# Shaping a nanobody against a heavy-metal-associated domain

Our target is a heavy-metal-associated domain-containing protein from a Candidatus Fermentithermobacillaceae bacterium, possibly just one domain of it. The site we look at is mostly helical, with a neighbouring loop and strand, and it mixes lysines with nonpolar residues.

Here is the target: MKAQTYMLQDLNCPNCAAKLQKAVAGLPGVSEARVSFGTGALNVQFDEAVLDEQKIKDTVRKFNLEILTVLPGRAK

And here is our starting binder, a nanobody of 119 residues: QVQLVESGGGLVQPGGSLRLSCAASGSFSSMDVVGWYRQAPGEQRESVASMIDGDVFLYADSVKGRFTISRDNAKNTVALQMNSLKPEDTAVYYCHAIRFLEFNQVHYWGQGTQVTVSS

The predicted pose of the binder on its target:
């Protein structure tokens, strides 16, 4: 399991944040996905053996959002 | 406990069409995400199409313009219309649903239906 935090640009809509969260949670290999609207952070816990991180980034881009920074996430 | 059952798979020639259907023992309208995945032999399961909250639609790039996901609330089914099928679409197709609860995310999977595209 790997945990990553993706800091997003221009996350201006709480409904968009909720839908992005649901889309990322639906990727095979994701055990947890949380989007914090206030900070613009997407926190993902996923199995690297199942999911290539690039698919998470691709999903974010489908919502017309940009990733500013990738930080280590909190392990659970 | 929700059970998902796929139907509509089969053998079809390249360029042909199939319509997959997924029935659920619970209501699809209560699911936050419904969708279709596929898995070819020796490959990992990949997302094909998803419907989020009934109004956001995501498709794999390889199927855009050819596949359409839809939901029929009266029949409590989710469908995948597959047009212009190619041999590379050959896979087992799985119905998938997610319900978000306060502290967890519950995933439901069907048993799969085989789609074979071959001349």
């Amino acid at each position: 399991m790997k945990a990553q935090t993706y800091m997003l640009q221009d996350l201006n809509c709480p409904n968009c944040a909720a839908k992005l969260q649901k889309a990322v949670a639906g990727l095979p290999g994701v055990s947890e996905a949380r989007v914090s609207f206030g900070t613009g952070a997407l926190n993902v816990q996923f199995d690297e053996a199942v999911l290539d991180e690039q698919k998470i980034k691709d999903t974010v881009r489908k919502f017309n959002l940009e990733i500013l920074t990738v930080l280590p996430g909190r392990a659970k | 406990q929700v059970q998902l059952v796929e139907s509509g798979g089969g053998l079809v020639q390249p360029g042909g069409s199939l319509r997959l259907s997924c029935a659920a023992s619970g209501s699809f309208s209560s699911m936050d995400v419904v969708g279709w995945y596929r898995q070819a032999p020796g490959e990992q399961r990949e997302s094909v199409a998803s419907m989020i909250d009934g109004d956001v639609f995501l498709y794999a790039d390889s199927v855009k313009g050819r596949f359409t996901i839809s939901r029929d609330n009266a029949k409590n089914t989710v469908a995948l219309q597959m047009n212009s099928l190619k041999p590379e679409d050959t896979a087992v197709y799985y119905c998938h649903a997610i319900r978000f609860l306060e502290f967890n995310q519950v995933h439901y999977w069907g048993q799969g239906t085989q789609v074979t595209v071959s001349s």

Every structure we discuss is predicted, and every outcome comes from scoring those modelled interfaces, with nothing measured. Numbering runs sequentially along each chain and follows no antibody scheme. Each mutant is built on the best design so far, which we call the parent. The first parent has no reliably predicted position on the target.

## I52V, D53N and F100Q

We begin with I52V and D53N in CDR2, the second binding loop, and F100Q in CDR3. The mutant scores below the parent. It gives up a methylene, a negative charge and an aromatic ring, but neither design docks convincingly, so no contact explains the drop.

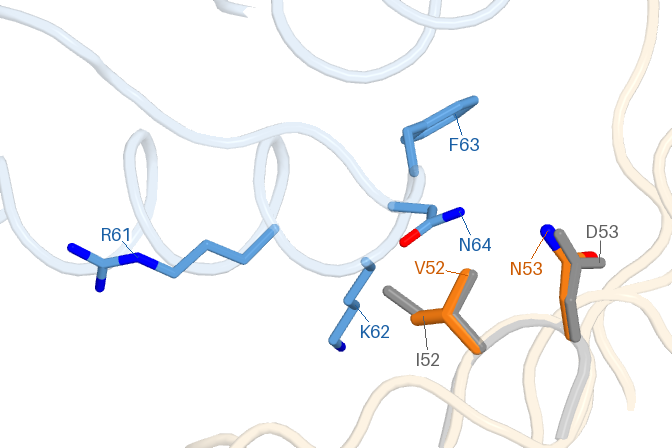
I52V and D53N near target R61, K62, F63 and N64, with the old binder laid onto the new pose, old side chains in gray, new ones in orange and target residues in blue. Throughout, dashed lines are the polar contacts of just the one model drawn; some don't hold up in repeat predictions, and the text doesn't count them.

## D32V, D55S and V56I

D32V in CDR1, together with D55S and V56I in CDR2, is expected to hurt. Removing two acids may be unhelpful against a lysine-rich surface, though that is only a guess while the placement remains uncertain.

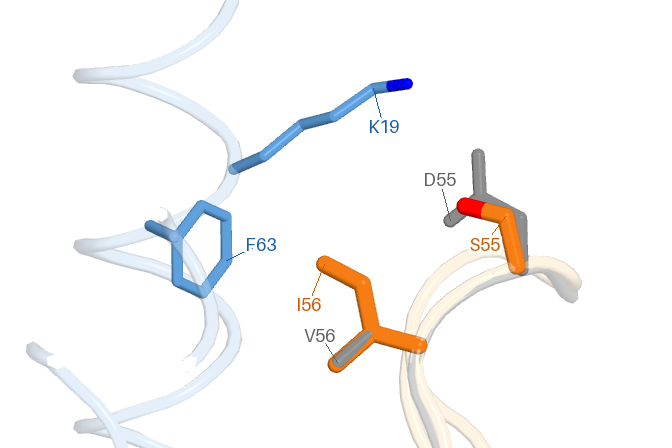
V56I and D55S near target K19 and F63, with the old binder laid onto the new pose.

## I52L

I52L, alone in CDR2, is inferior by the score. Leucine keeps the volume and moves the branch point. We still have no dependable interface to interpret, and the starting design stays the parent.

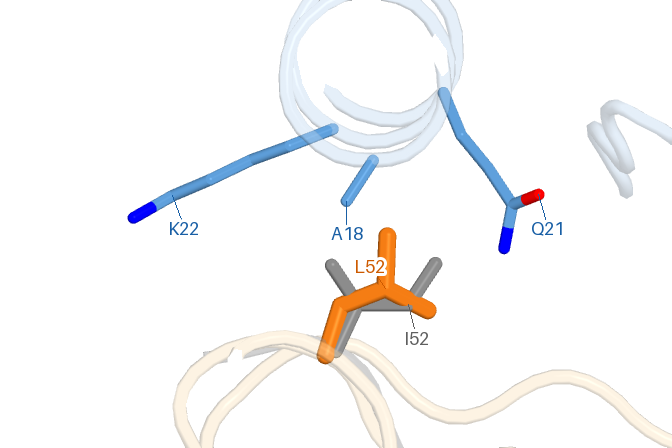
I52L near target A18, Q21 and K22, with the old binder laid onto the new pose.

## V56T, N104G and Q105P

Next come V56T in CDR2 and N104G and Q105P in CDR3. This mutant scores far above the parent, and we now have a credible complex. Binder T56 rests against target K19, P105 grazes target A25 and V30, and G104 makes no lasting contact.

Glycine and proline may favor a useful turn in CDR3, while threonine adds a hydroxyl near a charged residue. We cannot separate their contributions, and all three carry forward.

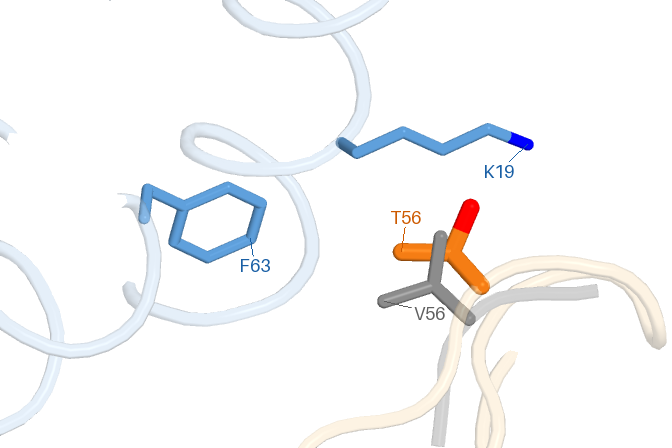
V56T beside target K19 and F63.

## R99K

R99K in CDR3 scores level with the new parent. Neither side chain holds a contact with the target, and both are positive, which probably explains the indifference. We keep R99.

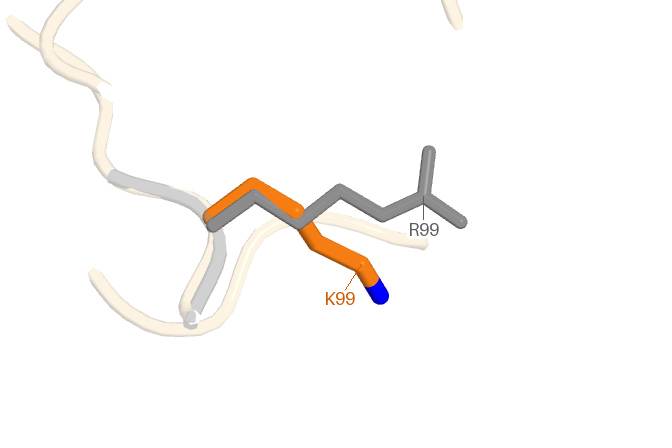
R99K, with no target residue near enough to draw.

## I52V

Taken by itself, I52V in CDR2 is predicted to bind worse. Isoleucine lies against target K22 and A23. Valine meets target K19 and K22 instead, and binder T56 picks up target F63. The additions apparently do not compensate, so reaching the small, nonpolar A23 of the target may matter.

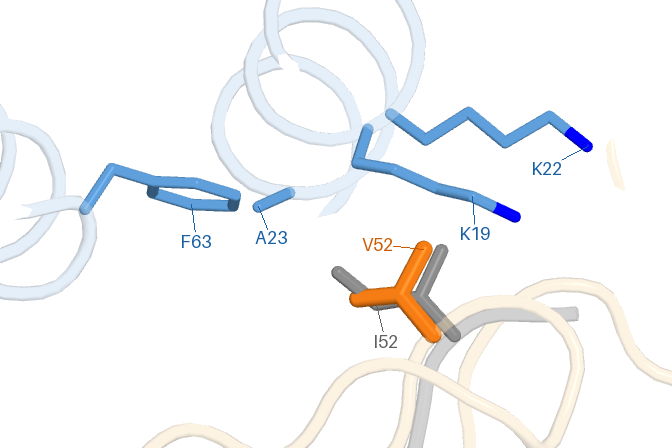
I52V among target K19, K22, A23 and F63.

## V33K

In CDR1, V33K scores below the parent. Valine only brushes target K22, whereas lysine forms a hydrogen bond to the backbone of target A23. Plausibly, bringing a positive charge close to a target lysine costs more than that bond returns.

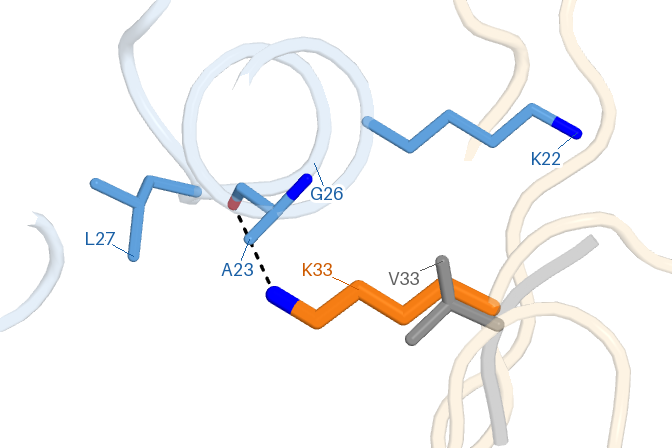
V33K beside target K22, A23, G26 and L27.

## L58A

L58A in CDR2 is expected to hurt badly. Leucine nestles against target K62 and F63, and with alanine the binder can no longer be placed with confidence. A lysine's hydrocarbon stem and a phenyl ring make good partners for leucine, so we infer that this is a hydrophobic anchor.

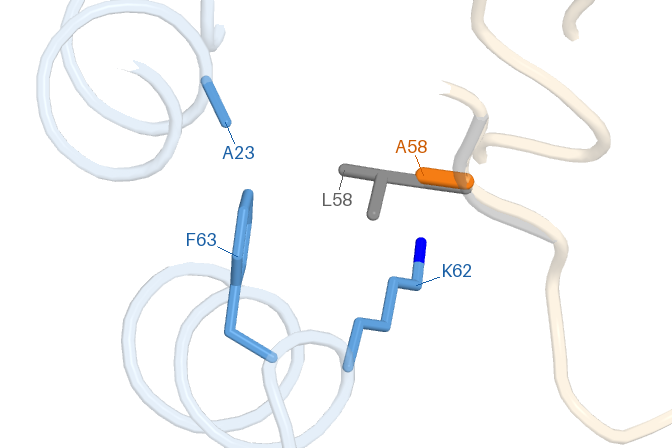
L58A near target A23, K62 and F63, with the mutant laid onto the parent's pose.

## I98L

Moving to CDR3, I98L is far inferior by the score. Isoleucine sits on target G26, where the absence of a side chain exposes the backbone. Leucine merely skims target K22, A25 and G26.

Elsewhere, binder D32 and V33 gain packing against target K22, and binder Y37 gains a hydrogen bond to the backbone of target G26. A close fit at position 98 may count for more than these additions.

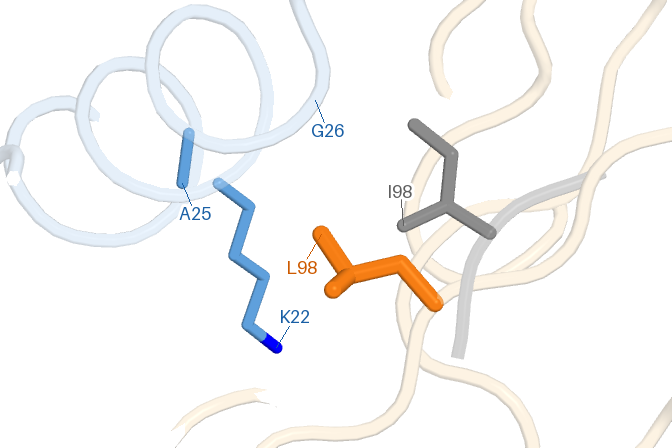
I98L facing target K22, A25 and G26.

## I98Y

At the same position, I98Y is predicted to bind about as well as the parent. Tyrosine covers target G26 and adds A25, while binder F100 loses its packing against target K22 and A25. Gain and loss may cancel, and the mutation is not kept.

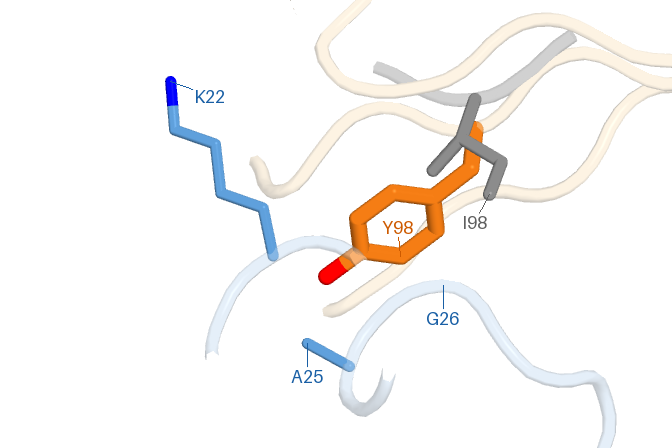
I98Y facing target K22, A25 and G26.

## L58F, Y59S and P105F

Combining L58F and Y59S in CDR2 with P105F in CDR3 gives a mutant that scores far below the parent. In the parent, L58 presses on target K62 and F63, Y59 lightly touches target K62, and P105 grazes target A25 and V30. The mutant has no trustworthy docking. Disturbing L58 is a reasonable suspicion, but any of the three mutations could contribute.

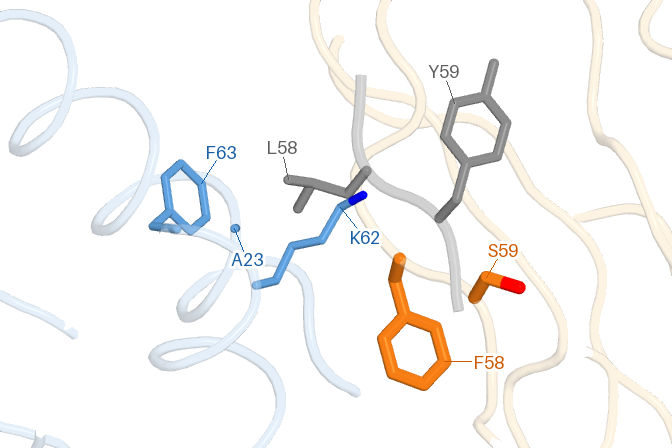
L58F and Y59S near target A23, K62 and F63.

## F100L

F100L in CDR3 is predicted to bind better. Phenylalanine contacts target K22, A25 and G26, and leucine keeps the first two. Meanwhile binder V33 settles against target K22, and binder P105 against target S31. A smaller hydrophobic side chain may let its neighbours come closer. This mutant becomes the parent.

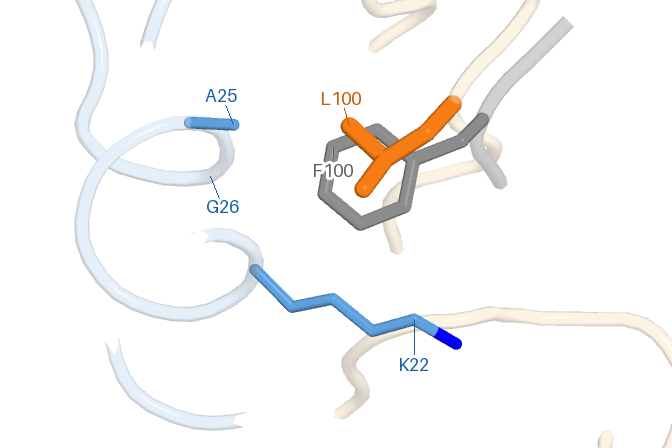
F100L against target K22, A25 and G26.

## D55Y, L58V and H107I

Now take D55Y and L58V in CDR2 with H107I in CDR3. Together they are expected to hurt a great deal. In the parent, D55 forms a salt bridge with target K19, L58 meets target K62 and F63, and H107 lies over target G26 and P28. With all three altered, the binder's position becomes uncertain, and we cannot apportion the loss.

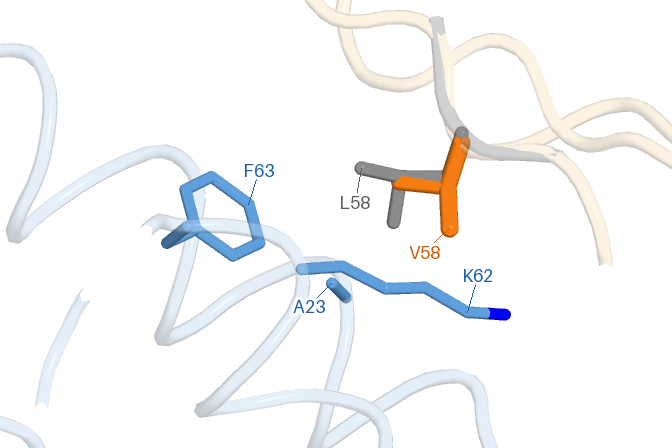
L58V near target A23, K62 and F63, with the mutant laid onto the parent's pose.

## I98V

Back in CDR3, I98V is superior by the score. Valine still sits on target G26. Binder T56 gains target F63 and binder H96 gains target P28, although binder V33 eases off target K22. Trimming one carbon may let the surrounding surface seat better while preserving the central contact. V98 carries forward.

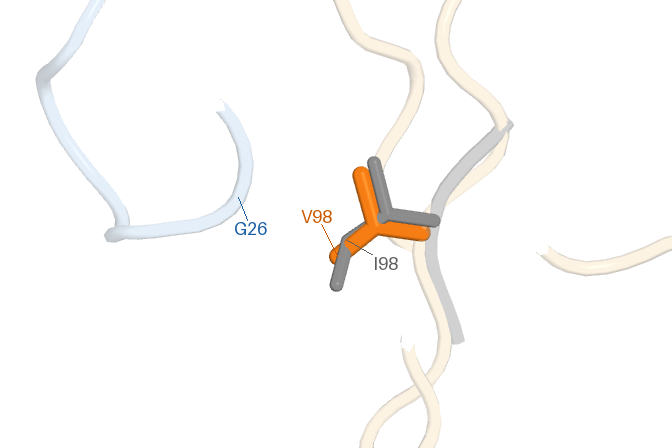
I98V over target G26.

## L100A

L100A in CDR3 scores below this parent. Leucine leans on target K22 and A25, while alanine keeps no steady contact, and binder H96 loses target P28. So although leucine improves on phenylalanine, the position seems to need enough length to reach the helix.

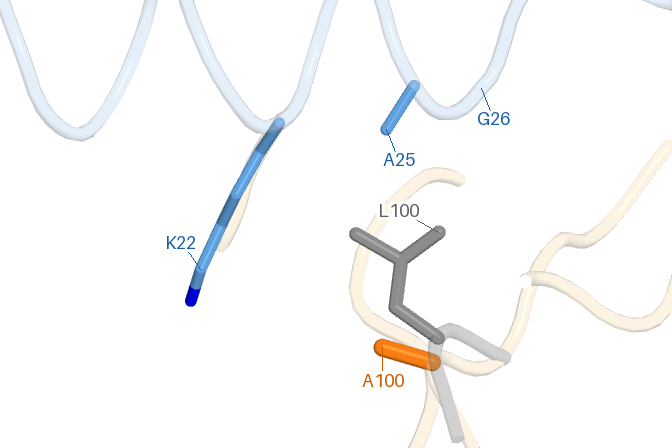
L100A opposite target K22, A25 and G26.

## V33Y, L100T and P105R

With V33Y in CDR1 and L100T and P105R in CDR3, the nanobody is predicted to bind far worse. In the parent, V33 brushes target K22, L100 rests on target K22 and A25, and P105 meets target S31. The mutant cannot be placed reliably. Added bulk, lost hydrophobic packing and a reshaped, more positive loop are all possible causes.

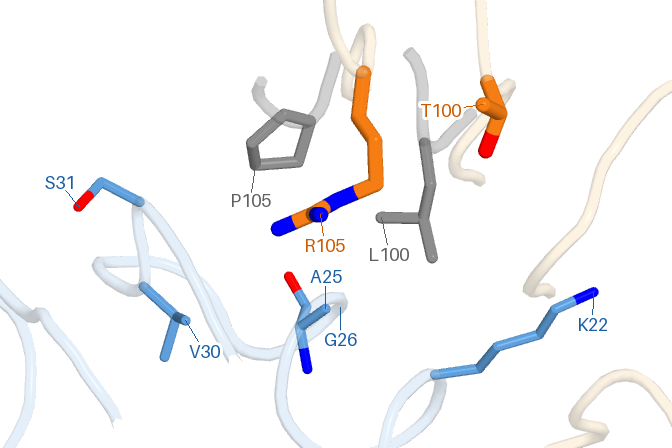
P105R and L100T near target K22, A25, G26, V30 and S31, with the mutant laid onto the parent's pose.

## H107I

On its own, H107I in CDR3 scores far below the parent. Histidine spans target G26 and P28. Isoleucine retains only P28, and binder H96 loses its own contact with that proline. A flat ring may suit this stretch better than a branched chain does.

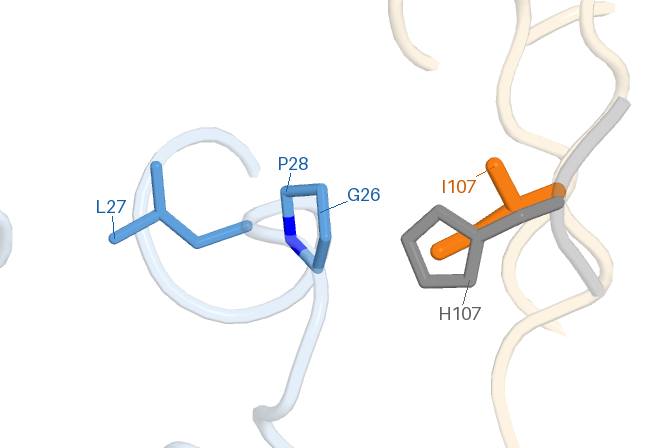
H107I beside target G26, L27 and P28.

## V33I

V33I in CDR1 leaves the score essentially unchanged. Valine grazes target K22, and isoleucine extends that light touch to A23 and G26. However, binder I52 loses target K19 and binder H96 loses target P28, which may offset any benefit. We keep V33.

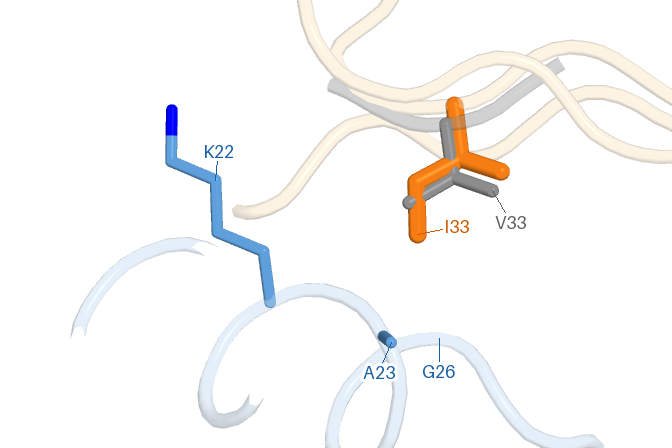
V33I near target K22, A23 and G26.

## V56T, I98V, F100L, N104G and Q105P together

The best design carries these five mutations. It is predicted to bind far better than the start, and its interface is modelled with confidence.

Here is its sequence: QVQLVESGGGLVQPGGSLRLSCAASGSFSSMDVVGWYRQAPGEQRESVASMIDGDTFLYADSVKGRFTISRDNAKNTVALQMNSLKPEDTAVYYCHAVRLLEFGPVHYWGQGTQVTVSS

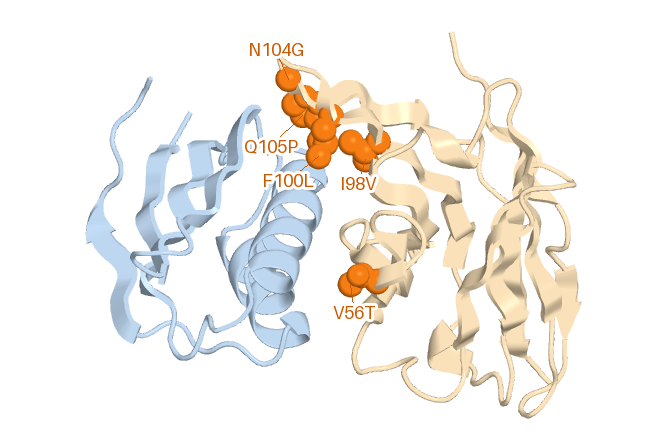
The whole final complex, with the target in pale blue, the binder in pale orange and the side chains that differ from the start as orange spheres.

So what does this target want from a binder? Around target K19 and K22, the predictions favor acids alongside close packing. Binder D32 forms a salt bridge to target K22, D55 to target K19, and D53 to both, though none of these acids is tested alone. Binder I52 fits against both lysines and target A23, and scores above valine or leucine. Binder T56 spans target K19 and F63, and L58 appears to be the hydrophobic anchor on target K62 and F63.

In CDR3, the predictions favor a compact valine at 98 on target G26, a medium-sized hydrophobe at 100 on target K22 and A25, and histidine at 107 across target G26 and P28. Binder H96 and the framework residues Y37 and W109 add more rings around that proline. Binder G104 and P105 are supported only as a package with T56.

The changes to avoid, by these predictions, are alanine at binder positions 58 or 100, lysine at 33, leucine at 98 and isoleucine at 107. Even a swap between isomers can be costly here, and a new contact is no guarantee of better predicted binding.